Minibinder mutations against a Chloroflexus resolvase-like protein

Target sequence: MVYSAMKRSVWAKQQGLTYKTAWRLWNEGKLPVPAEQLPNGTIIYYPPNAAQSGGAALDPRVASAEHAQDLGRQFARLVECAVQRTQTIVEVVKDIGYCRNGHRAGLIWLLCHSTAQTIVVEHRDRLTRFGFADIEAAMTAQGRSIVVI

Starting binder: QPPYSYFLRFLSPDGTRVRNVVALSVDEMADVLSRRFARGWDVFHVEARPASEPVRDYGYISAAEDDQ

Here is the predicted structure of the unmutated complex.
């Protein structure tokens, strides 16, 4: 995903929501996109761009949240790999083994919902809960690929 | 390979604040990511630009400023 900032009224219109509904989602912490409040009080939304074709999605996975330093290092290696292959990073996915509530469902989201042409992972065993060979075959059948660094 | 600058956007754990950080190397980027992940922040945007390009994006702080 590539993120561009926009104001609430623009974002709400694109989502088919009223301005008041968008404000309520902000106050309740239920926004489906990142947002922040600027010093002047304006809230800026960062929705993903829908038009990007191709590119790379990064899927850093760490077995334990206690290893946040390892996650940071893993993520940096994935970025370096994507840059070395001259790929635009279109999606960032963090699956730390706790995301089961649908907001950041990690690999499942990448397979089912992402438009990224390439998924970049550090080790293929980080995909093995679903069988790497089966996942690779499914991606290949869709014309997509997995890069293991 | 040419050097890159890495532009990162992080979302706070409560989802109400964004922090924009530029790192000038892979090692700096790893350090920034490690610190933010340890504090529960989530990276939602990464962009690499050749280091020869001028930094034009307002609101980005250096990795050193982020570390203070």
């Amino acid at each position: 995903m590539v993120y561009s900032a926009m104001k609430r009224s623009v974002w709400a219109k694109q989502q088919g929501l009223t301005y008041k509904t968008a404000w309520r989602l902000w106050n309740e912490g239920k926004l489906p996109v990142p947002a922040e409040q600027l010093p002047n009080g304006t809230i800026i939304y960062y929705p993903p761009n829908a038009a990007q074709s191709g590119g790379a999605a990064l899927d850093p996975r760490v077995a334990s949240a206690e290893h946040a330093q390892d996650l940071g290092r893993q993520f940096a290696r994935l970025v370096e790999c994507a840059v070395q292959r001259t790929q635009t990073i279109v999606e960032v996915v963090k699956d730390i083994g706790y995301c089961r509530n649908g907001h950041r469902a990690g690999l499942i989201w990448l397979l089912c919902h992402s438009t990224a042409q390439t998924i970049v992972v550090e080790h293929r065993d980080r995909l093995t809960r679903f069988g790497f060979a089966d996942i690779e075959a499914a991606m290949t059948a869709q014309g997509r690929s997995i890069v293991v660094i | 390979q040419p050097p890159y600058s890495y532009f990162l956007r992080f979302l706070s754990p409560d989802g109400t604040r964004v922090r924009n950080v530029v790192a000038l190397s892979v090692d700096e980027m790893a350090d920034v990511l490690s610190r933010r992940f340890a504090r529960g922040w989530d990276v939602f945007h990464v962009e690499a630009r050749p280091a020869s390009e001028p930094v034009r994006d307002y609101g980005y702080i250096s990795a050193a400023e982020d570390d203070q």

All structures and outcomes here came from computer prediction, and none was measured in an assay.

Round 1. The V46I variant was assessed, and its predicted binding was on par with that of the starting binder, which remained the current lead. Val46, in the binder's third strand, had packed against the target's Phe75, Val79 and Val92. Of these, isoleucine kept only Val79, but it added a backbone hydrogen bond to the target's Val90, so losses and gains may have cancelled.

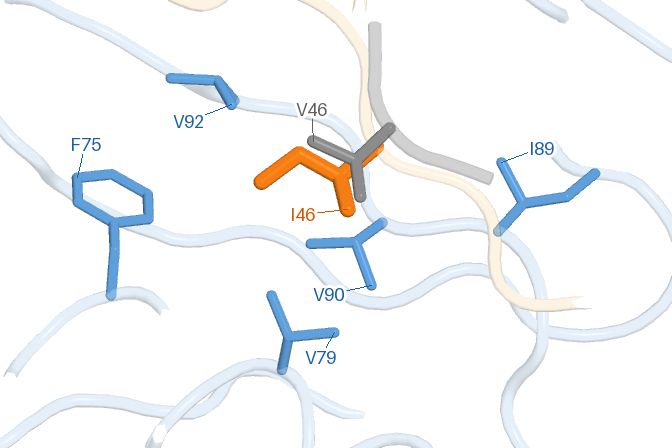
V46I, with the old side chain in gray, the new one in orange, and target residues Phe75, Val79, Ile89, Val90 and Val92 in blue. Here and below, any dashes link polar atoms that lie close in one sampled model; only those that persist from model to model count as bonds in the text.

Round 2. Q1H left modelled binding essentially as it was and was not kept. The binder's N-terminal glutamine had only grazed the target's Gln84. Histidine lay more fully against it, but a contact at a chain end apparently counted for little.

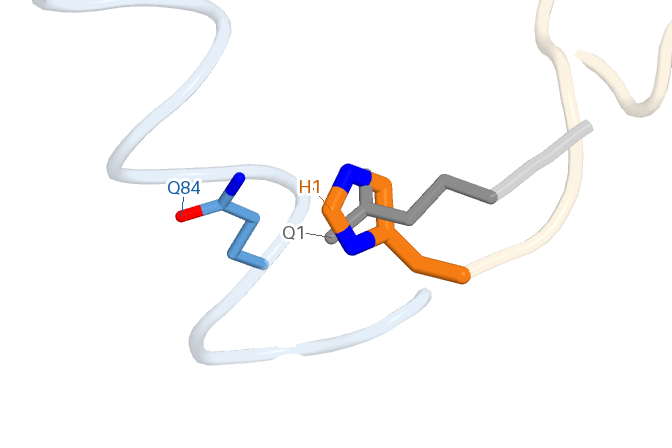
Q1H beside the target's Gln84.

Round 3. Predicted binding by the S34T variant resembled that of the current lead, which stayed in place. Ser34, in the binder's helix, had rested on the target's Gln69 and hydrogen-bonded to its backbone. Threonine merely brushed Gln69, Gly72 and Arg73, suggesting that the bond was dispensable.

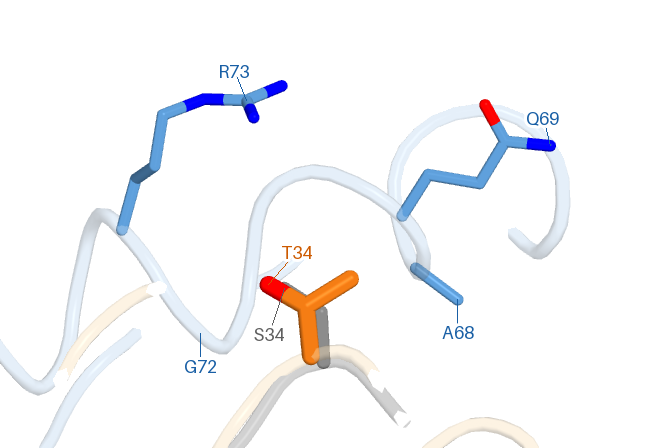
S34T with the target's Ala68, Gln69, Gly72 and Arg73.

Round 4. The binder bearing Y4R was predicted to engage the target more tightly, and it became the current lead. In the first strand, arginine packed on the target's Val83 just as tyrosine had. Elsewhere, the binder's Arg9 and His45 gained hydrogen bonds to the backbone of the target's Tyr3, and its Val46 gained a backbone bond to Met1. The benefit may have come indirectly, from better pairing with the target's N-terminus.

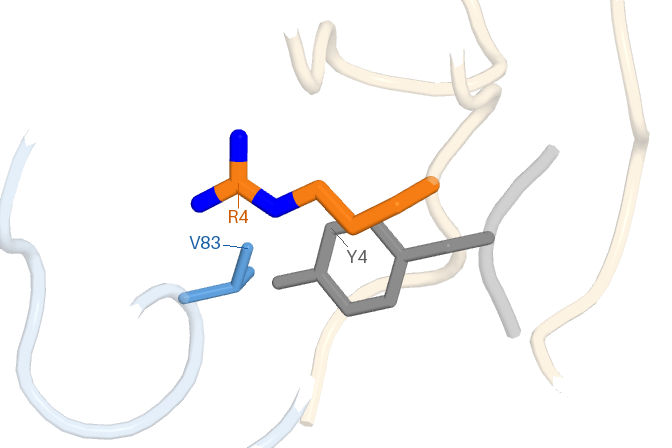
Y4R beside the target's Val83.

Round 5. Once T16E was in the sequence, expected affinity was lower, and the mutation was dropped. Thr16, in a binder loop, had lightly touched the target's Trp26, Ala35, Glu36 and Gln37. Glutamate found no stable partner, the binder shifted, and its Arg9 lost the bond to the target's Tyr3. Repulsion from Glu36 was one possible cause.

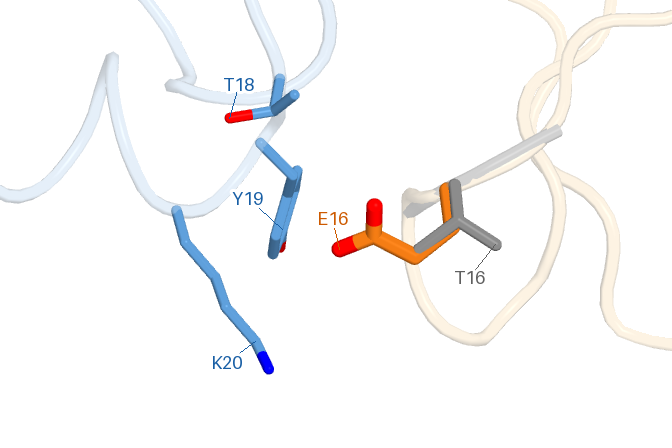
T16E, with the old binder laid onto the new pose and the target's Thr18, Tyr19 and Lys20 drawn.

Round 6. When the binder took on M29L, its predicted engagement was enhanced, making this the current lead. Both side chains packed from the binder's helix onto the target's Ala76 and Val79, and the binder's Val26 actually lost touch with Ala76. The contacts did not explain the gain, though the less flexible leucine may have fitted this nonpolar patch at a smaller entropic cost.

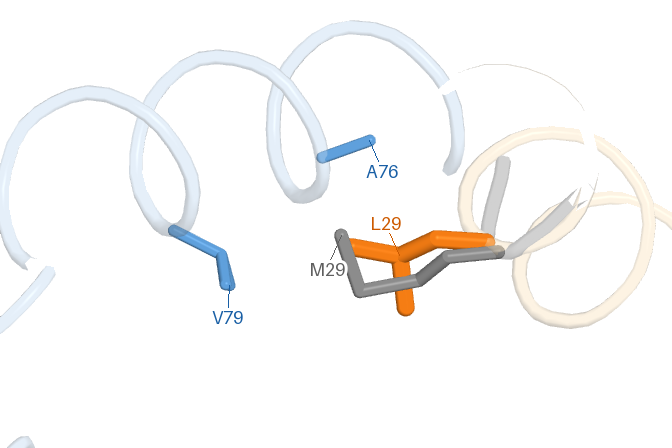
M29L with the target's Ala76 and Val79.

Round 7. The variant with A30T and V46A was assessed, and its computed binding was far weaker than that of the current lead, so it was discarded. Thr30 lay against the target's Arg73 as alanine had. Ala46 kept the target's Phe75 and gained Ile89, but lost Val79 and the backbone bond to Met1. Shrinking a hydrophobic side chain plausibly loosened the fit, but neither mutation was tested alone.

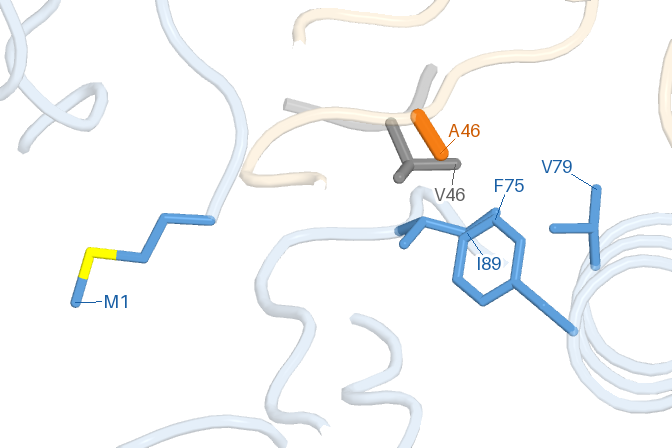
V46A with the target's Met1, Phe75, Val79 and Ile89.

Round 8. Together, R4Y and V18Y sharply reduced predicted binding and were not kept. The restored Tyr4 still packed on the target's Val83. Val18, in the second strand, had lain against the target's Glu36 and Tyr46, with a backbone hydrogen bond to Glu36. Tyr18 held no lasting contact, and the binder moved. The ring may have been too bulky, although undoing Y4R probably contributed too.

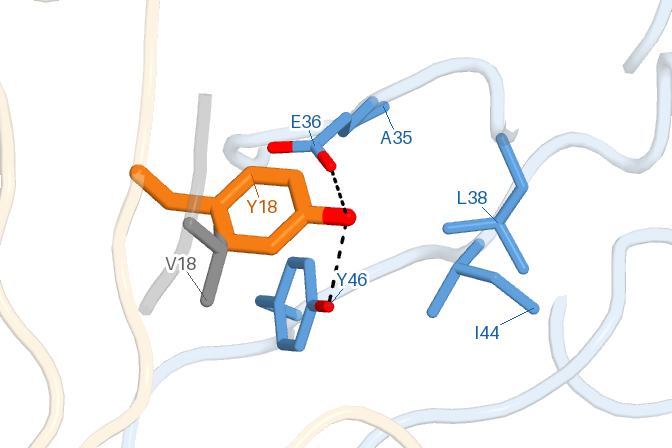
V18Y with the target's Ala35, Glu36, Leu38, Ile44 and Tyr46.

Round 9. Modelled binding by the F44A variant resembled that of the current lead, which was retained. Phe44, in the third strand, had covered the target's Tyr3, Pro34 and Tyr46, whereas alanine reached only Tyr3. A new hydrogen bond from the binder's Tyr6 to the target's Glu80 may have helped offset this. Despite its broad contact, the ring appeared nonessential.

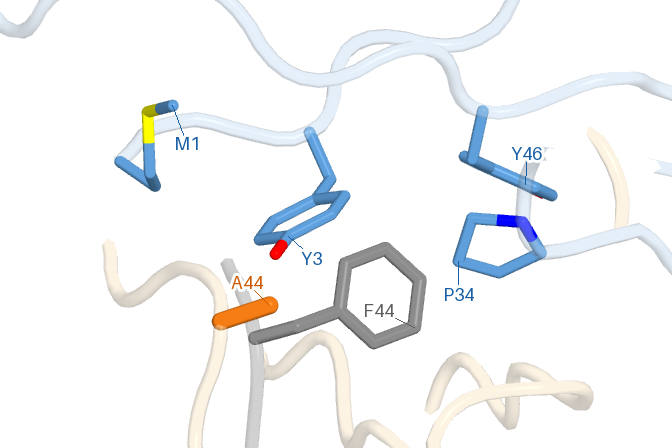
F44A with the target's Met1, Tyr3, Pro34 and Tyr46.

Round 10. The binder bearing V18L and V46I was predicted to engage the target far less tightly than the current lead, and was set aside. Leu18 added contact with the target's Ala35 but lost the backbone bond to Glu36. Ile46 added the target's Ile89 but lost the bond to Met1. Since V46I had been neutral in round 1, V18L was the likelier cause, though that earlier test used a different background.

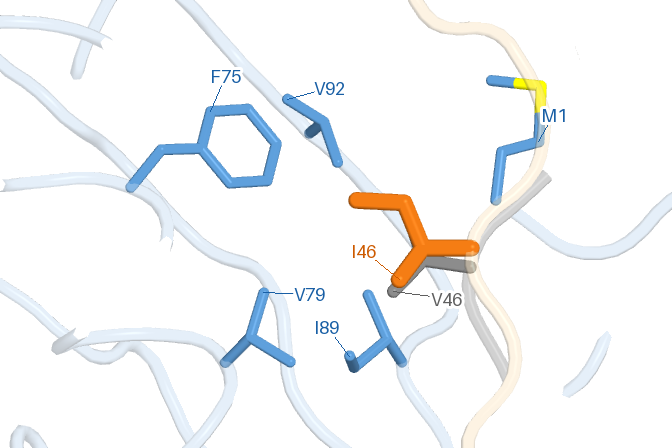
V46I with the target's Met1, Phe75, Val79, Ile89 and Val92.

Round 11. With V43S in the sequence, expected affinity was much lower, and the current lead stood. Val43, in the third strand, had packed on the target's Phe75. Serine left that ring and barely reached Val92 and Val93, while the binder settled into a different position. A small polar side chain was presumably a poor substitute for a hydrophobic anchor.

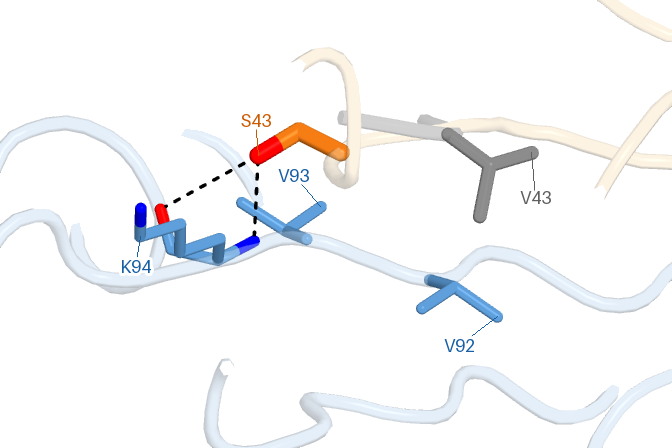
V43S, with the old binder laid onto the new pose and the target's Val92, Val93 and Lys94 drawn.

Round 12. When the binder took on D42N, its predicted engagement was impaired, so Asp42 stayed. This third-strand aspartate had formed a salt bridge with the target's Lys94 and touched Tyr98. Neutral asparagine offered only a hydrogen bond to Lys94, and the binder's His45 and Val46 lost their bonds to the target's N-terminus. With the shape nearly unchanged, the missing charge was the probable cause.

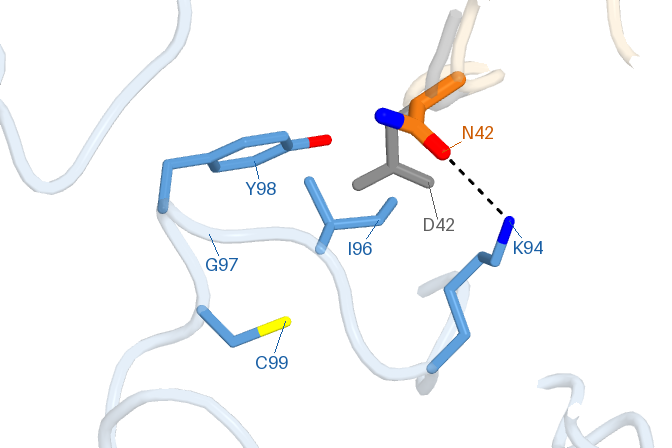
D42N with the target's Lys94, Ile96, Gly97, Tyr98 and Cys99.

Round 13. The A48R variant was assessed, and its computed binding was much weaker than that of the current lead, so it was dropped. Ala48, in the third strand, had just skimmed the target's Val83. Arginine packed there, while the binder's Arg4 left Val83 for a salt bridge with Glu80, and Arg9 lost its bond to the target's Tyr3. The two arginines near Val83 may have crowded and repelled each other.

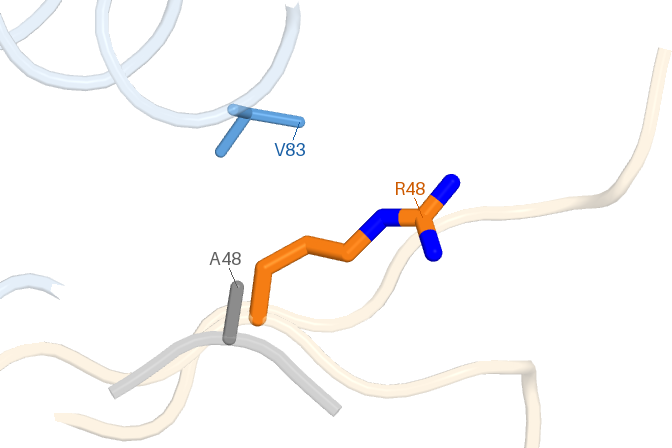
A48R beside the target's Val83.

Round 14. Combining R4N and D42E greatly reduced modelled binding, and neither was carried forward. The shorter Asn4 hardly reached the target's Val83, and the binder's Arg9 again lost its bond to Tyr3. Glu42 kept the salt bridge with the target's Lys94 but not the contact with Tyr98. Retaining that charge did not rescue the pair, and their effects could not be separated.

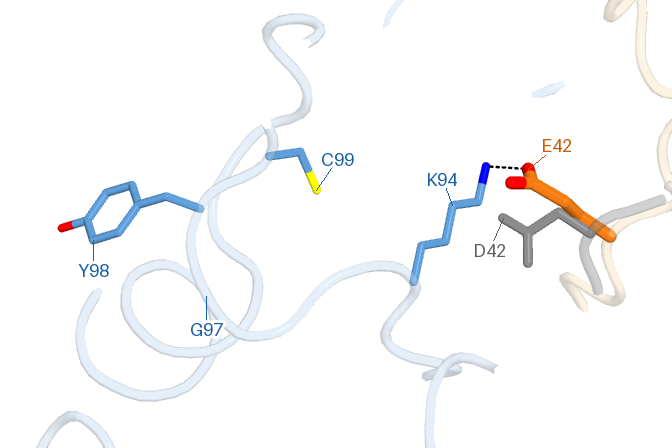
D42E with the target's Lys94, Gly97, Tyr98 and Cys99.

Round 15. Predicted binding by the L11F variant trailed that of the current lead, so Leu11 was kept. This first-strand leucine had packed on the target's Pro34, and phenylalanine reached Tyr3 as well. However, the binder's Phe44 lost Pro34, His45 lost Val2, and Arg9 lost its bond to Tyr3. The larger ring seemed to gain contact at its neighbours' expense.

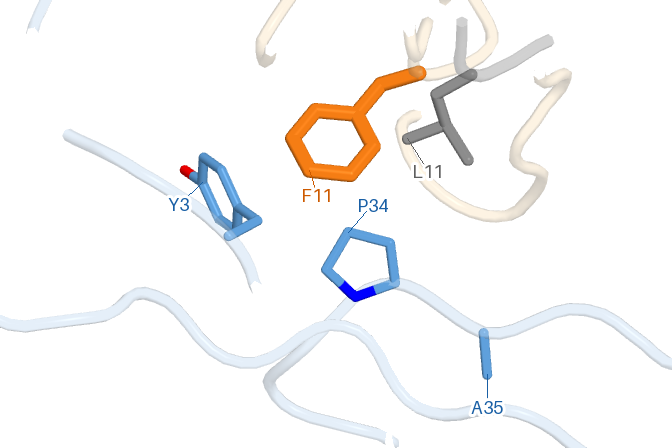
L11F with the target's Tyr3, Pro34 and Ala35.

Round 16. The binder bearing V43I and V46I was predicted to engage the target more tightly and became the current lead. Ile43 stayed on the target's Phe75. Ile46 kept Phe75 and the backbone bond to Met1, and gave up Val79 for packing on Met1 and Ile89. The slightly larger side chains may have filled the space around Phe75 better. V46I had not helped in earlier rounds, but V43I was never tried alone, so the credit stayed with the pair.

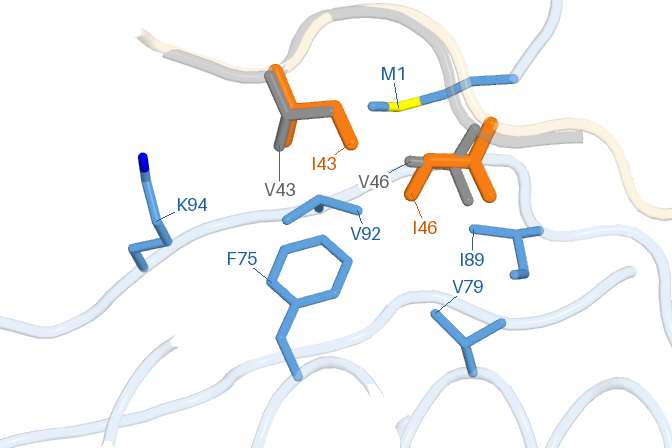
V43I and V46I with the target's Met1, Phe75, Val79, Ile89, Val92 and Lys94.

Round 17. Once F44V and E47M were in the sequence, expected affinity was far lower, and both were discarded. Val44 kept none of phenylalanine's contacts, and Met47 lay on the target's Tyr3 where glutamate had lain on Val2. The binder shifted, losing the bonds from its His45 and Val18 to the target's Tyr3 and Glu36. Since alanine had been tolerated at position 44, loss of the ring alone seemed an unlikely explanation. Valine's branching, E47M or both could have been responsible.

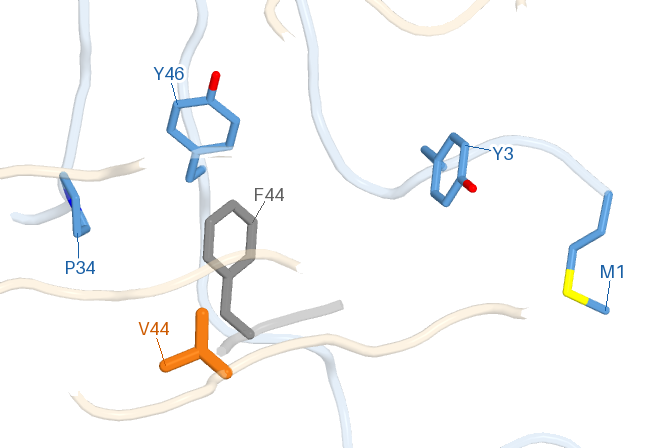
F44V with the target's Met1, Tyr3, Pro34 and Tyr46.

The best design was the lead from round 16, carrying Y4R, M29L, V43I and V46I. Its interface was modelled with confidence, and its predicted binding was far stronger than that of the starting binder.

Final binder: QPPRSYFLRFLSPDGTRVRNVVALSVDELADVLSRRFARGWDIFHIEARPASEPVRDYGYISAAEDDQ

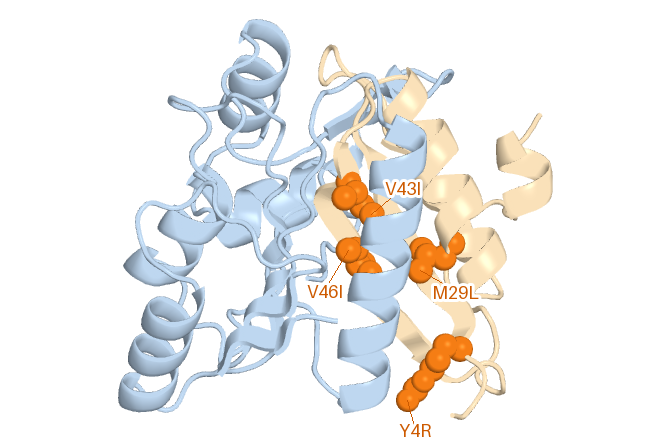
The final complex, with the target in pale blue, the binder in pale orange and the side chains that differ from the start as orange spheres.

Overall, the predictions favored hydrophobic side chains against the target's Phe75, Ala76 and Val79: leucine at binder position 29 and isoleucines at 43 and 46, alongside the unmutated Leu33 and Phe37. They also favored arginine at 4 by the target's Val83, aspartate at 42 opposite Lys94, and valine at 18 against Glu36 and Tyr46. Hydrogen bonds from the binder's Arg9, His45 and residue 46 to the target's N-terminal backbone accompanied the improved designs, and many weaker variants lost at least one.

Binder positions 1 and 34 tolerated the changes tried, and 44 tolerated alanine. The predictions argued against serine at 43, asparagine at 42, glutamate at 16, phenylalanine at 11 and arginine at 48. Larger residues at 18 and alanine at 46 also looked unfavorable, though they were seen only alongside other mutations.